Engineering an antibody Fv against a nuclear transport factor 2 family protein

The target is a nuclear transport factor 2 family protein from Actinomycetes: MDAVQVVTALETRMQARDWDAVAALVHPEAVIEWPRTGETFLGPAYVAMNRDYPEGWSITVRDVVGAGDRAATDLEVTQEGVDGVYVAAGFWTVRDGQVVAAREYWSGPDLDEAPEWRAPYTSEGERL

The starting antibody Fv is: VH: QVQLVQSGAEVKKPGASVKVSCKASGYTFKNYELHWVRQAPGQGLEWMGRIRLRNGNTKYAPRLQDRVTMTRDTSTSTVYMELSSLRSEDTAVYYCARGLNKPNNYWGQGTTVTVSS VL: DVVMTQSPLSLPVTLGQPASISCKSSQSLLRMFSPTSLNWFQQRPGQSPRRLIYWADNPDSGVPDRFSGSGSGTDFTLKISRVEAEDVGVYYCMQGRQAPYTFGQGTRLEIK

The predicted pose of the binder on its target:
Amino acid sequence: MDAVQVVTALETRMQARDWDAVAALVHPEAVIEWPRTGETFLGPAYVAMNRDYPEGWSITVRDVVGAGDRAATDLEVTQEGVDGVYVAAGFWTVRDGQVVAAREYWSGPDLDEAPEWRAPYTSEGERL
Amino acid sequence: QVQLVQSGAEVKKPGASVKVSCKASGYTFKNYELHWVRQAPGQGLEWMGRIRLRNGNTKYAPRLQDRVTMTRDTSTSTVYMELSSLRSEDTAVYYCARGLNKPNNYWGQGTTVTVSS
Amino acid sequence: DVVMTQSPLSLPVTLGQPASISCKSSQSLLRMFSPTSLNWFQQRPGQSPRRLIYWADNPDSGVPDRFSGSGSGTDFTLKISRVEAEDVGVYYCMQGRQAPYTFGQGTRLEIK
């Protein structure tokens, strides 16, 4: 699968809560960065963090563009009972059918500070 | 087992500073925030601020931010809270706490700070 | 600042009977990418506070199953299904949605 196919499948599987199928697309040594909060996740922790998030959220993939091993995503996320527009621009690197690197730039109100509950999922090399 | 052990009671005069320590054991220190909460005699709980142990970043209650400083020493798993320009209204029991906003919460035993003229 | 308002402030209860404490926030505690940060604490006489409930309805580790939390948005409830003598103390709700984190005034539970 090329990067567009891998990342599209990743978001579809995540929306479906198929966590084994999500994990299959994420390399164990993958590095996912959230620059707005300065958080960095290793692949297994990124999957676990999303799995452990309390329910009520939905992902809409608005666009995915890319070529070869690189893709960019335009995501929208909603949460039951939460007002506001929450979107992310993501930049993905794929190798051998798995995500090996990503940066997700989140936009929306009240997102500048990482909540305490996510701290166990972050790696030590946090800020770029 | 998780423990938060605080330094002993302090008696101070107005205008002085106090530095209270909180030594953590029994868990991975860097994966948590430590919070400071105080309680004046006969009164409720007041959040003072927190420090993220991974990077030392702090957030303080606005009422106190001009007078409070929190630091950590990862080599000794210890957090410090310093409150300057003490007033009689700062007389309270000062608690350190882990996990106010996540699973598994622990509190130190409290440190009594008395500010009297 | 988010104001947390508890009721009642004084709660005399007969041993073995249920008890219920209300906590209301001045604004919604719902937040994107975060659990609802409403927490309940117990402070027994002469002791440090102890958390009972985190994220509105999750018992903390080691908390007896007679304690339960419920609610969402702005309205939250702590229930004790059968009050025991050891439950005497002051109960606080706290919001951790945004700094400064704020506590309710406290509810003093006493055995009548």

The site includes a largely hydrophobic patch around target Y53, W57, V77, Y86 and W106, and an acid-rich stretch from D110 to E124. Light-chain CDR-L1 meets the patch, while the heavy-chain loops face the acidic stretch. Numbering is sequential along each chain, and residues without a chain name belong to the target. All structures and binding effects here come from calculation, not experiment. Each candidate is built on the best design so far, called the reference, and compared with it.

The first candidate carries light-chain M32F and S34N. The methionine lies against V77, T78, Q79, V82 and Y86, and the serine backbone hydrogen-bonds to Y53. Predicted binding is stronger, and this becomes the reference. The phenylalanine contacts V77, Q79, Y86 and W106, while the asparagine keeps the backbone bond and adds P115. A ring plausibly suits these aromatic neighbors, though either mutation could be responsible.

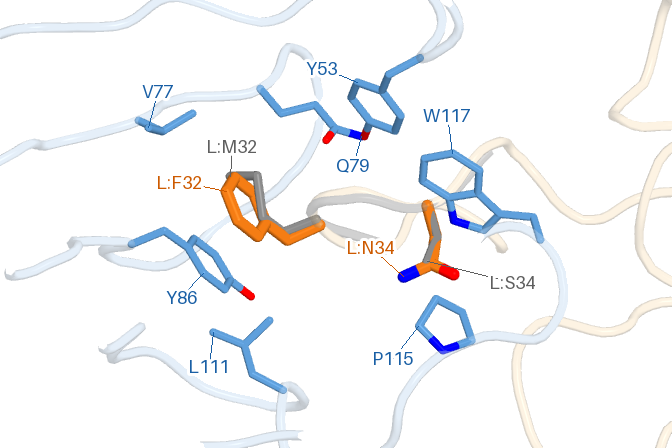
Light-chain M32F and S34N near Y53, Y86 and P115, with old side chains gray, new ones orange and target residues blue. Here and below, any dashes link polar atoms that lie close in one sampled model; the text counts only contacts that most of the models share.

Next come heavy-chain N31S and G99K. The asparagine grazes A119 and E126, and the glycine grazes E116. The calculation strongly disfavors the pair. No reliable pose emerges, so contacts cannot explain the loss, although lysine may not fit in place of this CDR-H3 glycine.

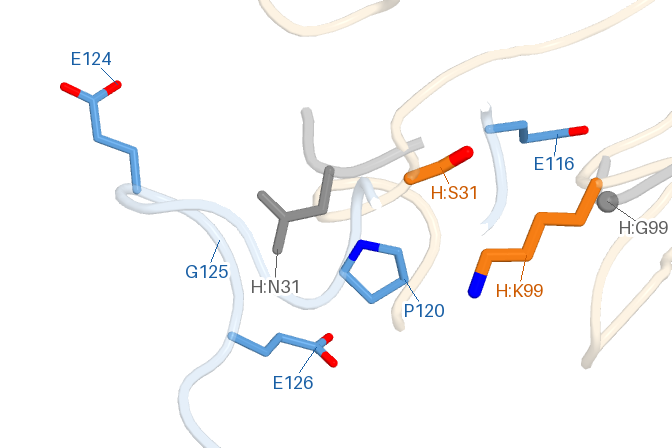
Heavy-chain N31S and G99K, laid onto the earlier pose, near E116 and E126.

Light-chain F33L replaces a ring that rests against W34, M49 and Y53, with backbone hydrogen bonds to Y53, Q79, W117 and R118. Predicted binding is much stronger, and the mutation is kept. Leucine contacts Y53 and W57 and retains the Q79 bond, while light-chain N34 trades its earlier contacts for a hydrogen bond to W117. The smaller, branched side chain probably seats the loop better.

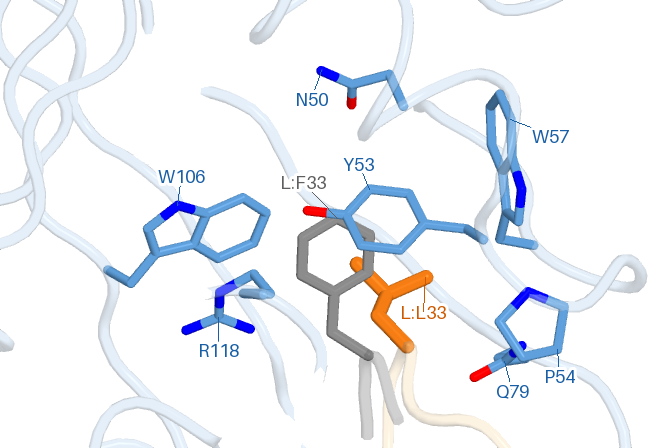
Light-chain F33L among Y53, W57, Q79 and W106.

Heavy-chain N31K and light-chain N34D change two asparagines, the first now touching A119 and the second bonded to W117. Predicted binding is weaker. The lysine only skims A119, P120 and T122, and the aspartate keeps the W117 bond and meets P115. Added negative charge may suit this acidic target poorly, but the contacts show no clear cause.

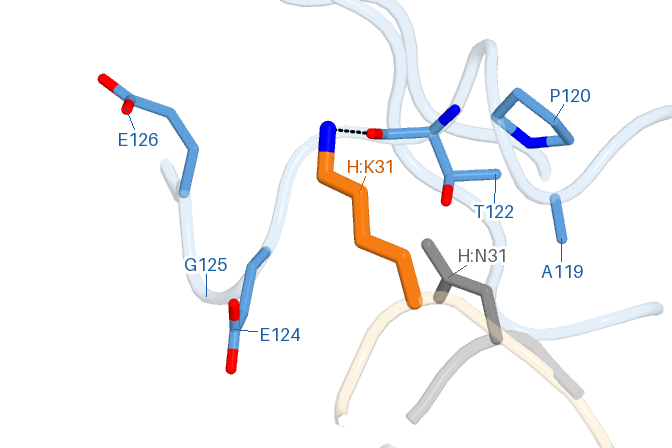
Heavy-chain N31K beside A119, P120 and T122.

Light-chain L33M and N34S alter the leucine against Y53 and W57 and the asparagine bonded to W117. This candidate is strongly disfavored by the calculation. Methionine contacts W34, Y53 and W106 but misses W57, and serine loses the W117 bond. Either loss could matter.

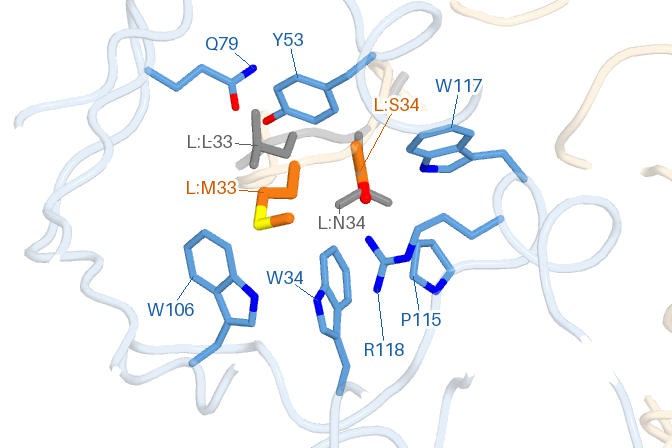
Light-chain L33M and N34S near Y53, W106 and W117.

Heavy-chain K59A and K102Y replace one lysine that forms a salt bridge with E113 and another that leans on E116. Predicted binding weakens. The pose shifts, the alanine makes no lasting contact, and the tyrosine only brushes E116. Removing positive charges beside these glutamates is a likely cost.

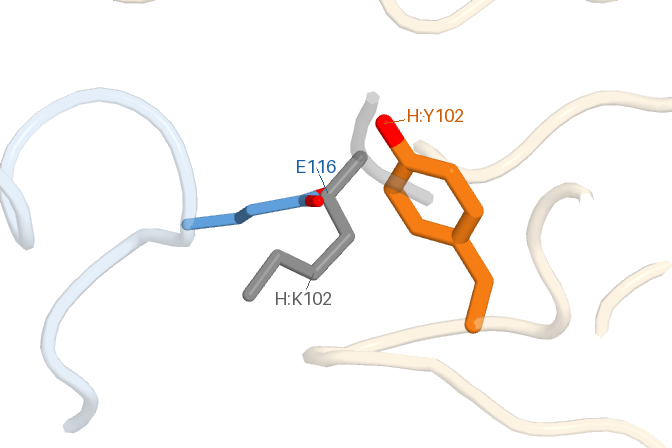
Heavy-chain K102Y beside E116, with the old binder laid onto the new pose.

Heavy-chain K102R is then paired with light-chain R31K. The lysine rests on E116, and the arginine hydrogen-bonds to the D110 backbone. The calculation favors this candidate, and both mutations enter the reference. Heavy-chain R102 forms a salt bridge with E116 and reaches P120, whereas light-chain K31 makes only glancing contacts. The salt bridge is a plausible source of the gain, but neither mutation is tested alone.

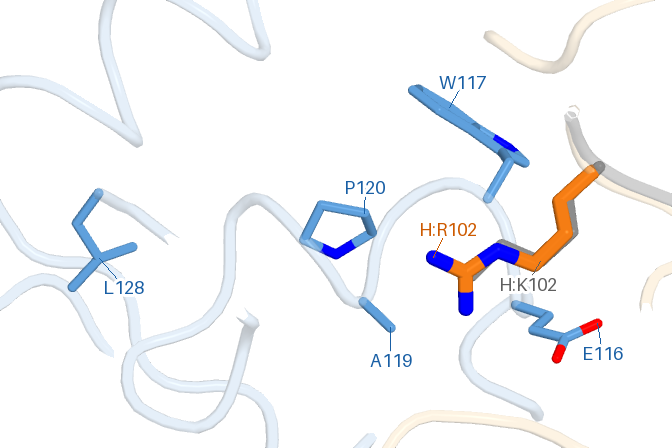
Heavy-chain K102R near E116, W117 and P120.

Heavy-chain E33H and G99H both lie by E116. The glutamate touches it despite their like charges and bonds to it through the backbone, while the glycine scarcely reaches it. Predicted binding is essentially unchanged, so the reference stands. Heavy-chain H33 still contacts E116, and heavy-chain H99 remains peripheral. Relief of the repulsion and new hydrogen bonds from heavy-chain H35 and N101 bring no evident benefit.

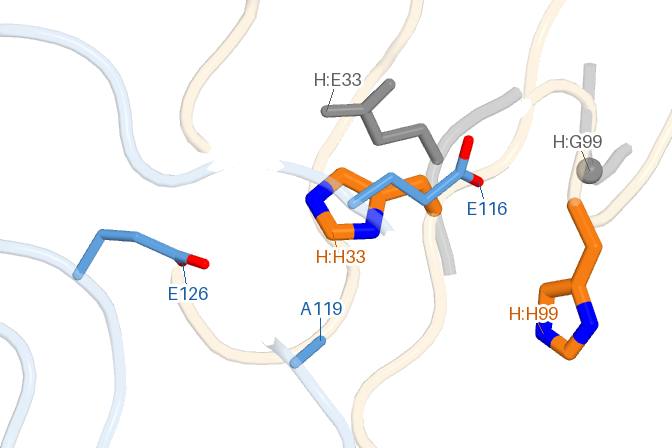
Heavy-chain E33H and G99H near E116 and A119.

Heavy-chain Y32D and R52K change a tyrosine at the edge of E116 and an arginine bonded to the A114 backbone. The calculation has no clear preference, and neither is kept. Lysine preserves the A114 bond. The aspartate brings like charge near E116, perhaps offset by new hydrogen bonds to that residue from elsewhere in the heavy chain.

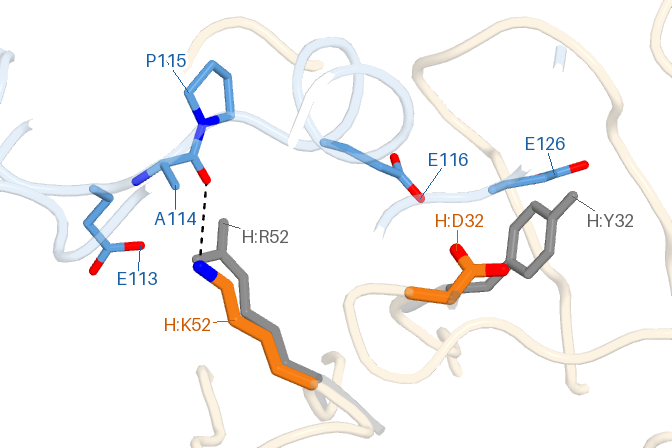
Heavy-chain Y32D and R52K near A114 and E116.

Heavy-chain E33W and R52K revisit the glutamate against E116 and the arginine bonded to A114. Predicted binding stays about level, leaving the reference in place. Tryptophan spreads across A114, P115 and E116, but this time the lysine loses the A114 bond. Gain and loss may cancel.

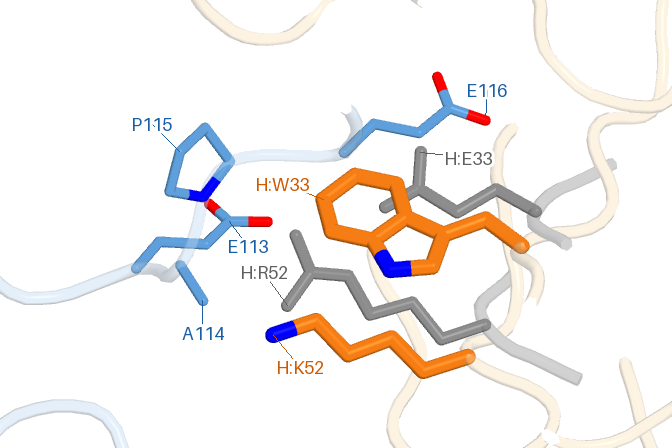
Heavy-chain E33W and R52K along A114, P115 and E116.

Heavy-chain E33R and R102H change two neighbors of E116, the like-charged glutamate and the salt-bridging arginine. The pair is disfavored by the calculation. The new arginine takes over the A114 backbone bond from heavy-chain R52. Histidine still touches E116 and P120 but forms no salt bridge, which may account for the decline.

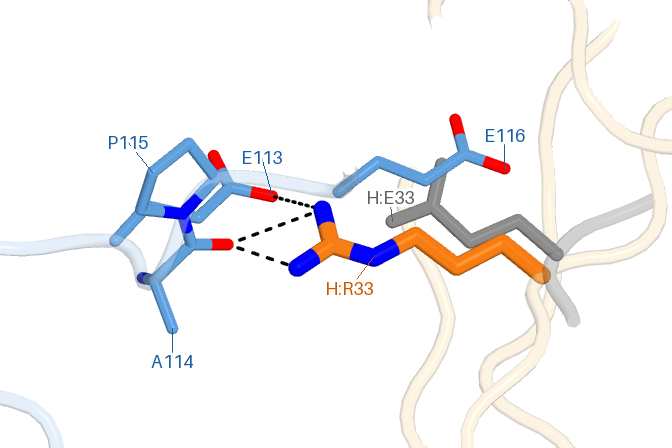
Heavy-chain E33R near E113, A114 and E116.

Heavy-chain R102E and light-chain F32L replace that same salt-bridging arginine and the ring lying against V77, V82, Y86 and W106. Predicted binding is much weaker. In a shifted pose, the glutamate sits close to E116, and the leucine leaves V77 and W106 for residues including G84, V85 and P109. Both charge repulsion and lost aromatic packing are likely contributors.

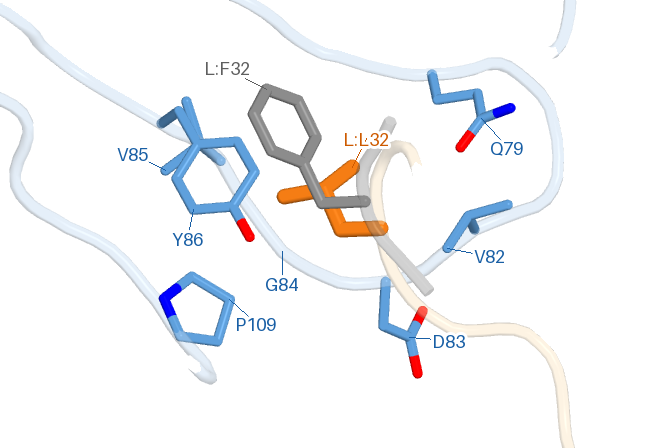
Light-chain F32L near V82, V85, Y86 and P109.

Heavy-chain N31K and R102K exchange an asparagine that now has no stable contact and the arginine paired with E116. The calculation disfavors the result. Heavy-chain K31 hardly reaches A119 and T122, and heavy-chain K102 touches E116, W117 and P120 without a salt bridge. This suggests that arginine's geometry matters beyond its charge, although the other mutation may also carry a cost.

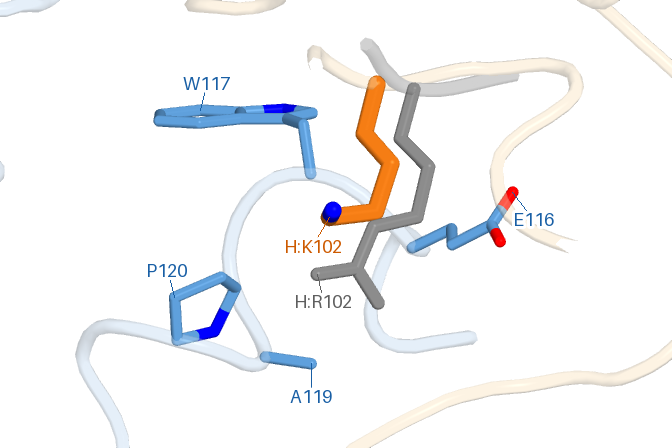
Heavy-chain R102K beside E116, W117 and P120.

Heavy-chain E33K and light-chain L33F alter the glutamate at E116 and the leucine against Y53 and W57. Predicted binding is far weaker. The lysine gains a salt bridge with E113, but the phenylalanine misses W57, and light-chain N34 loses its W117 bond. Since the opposite light-chain mutation alone gives a large predicted gain, the restored ring is the likelier cause.

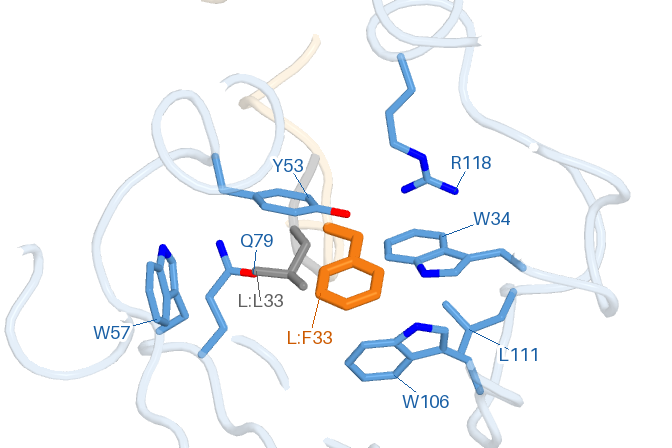
Light-chain L33F among W34, Y53, W57 and W106.

The best design carries light-chain R31K, M32F, F33L and S34N with heavy-chain K102R. Its interface is modelled with confidence, and its predicted binding is much stronger than that of the starting Fv.

Its sequence is: VH: QVQLVQSGAEVKKPGASVKVSCKASGYTFKNYELHWVRQAPGQGLEWMGRIRLRNGNTKYAPRLQDRVTMTRDTSTSTVYMELSSLRSEDTAVYYCARGLNRPNNYWGQGTTVTVSS VL: DVVMTQSPLSLPVTLGQPASISCKSSQSLLKFLNPTSLNWFQQRPGQSPRRLIYWADNPDSGVPDRFSGSGSGTDFTLKISRVEAEDVGVYYCMQGRQAPYTFGQGTRLEIK

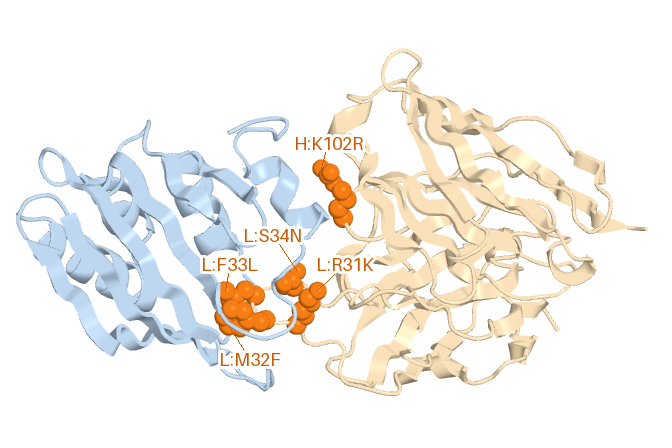
The final complex, with the target pale blue, the binder pale orange and side chains that differ from the start as orange spheres.

At the hydrophobic patch, the predictions favor a closely fitted CDR-L1. The clearest preference is leucine at light-chain 33, against Y53 and W57. Support from paired mutations extends to phenylalanine at light-chain 32, against Y86 and W106, and asparagine at light-chain 34, bonded to W117. Light-chain P35 and W55 also rest against W117.

Along the acidic stretch, the predictions favor well-placed basic residues: heavy-chain R102 at E116, heavy-chain R50 and K59 at E113, and light-chain R97 at D110, although heavy-chain R50 and light-chain R97 are never varied. Extra positive charge is not enough, since every candidate with a new lysine or arginine at heavy-chain 31, 33 or 99 is disfavored, while heavy-chain 33 appears to tolerate histidine or tryptophan. The calculations argue against phenylalanine or methionine at light-chain 33, and against giving up the arginine that pairs with E116.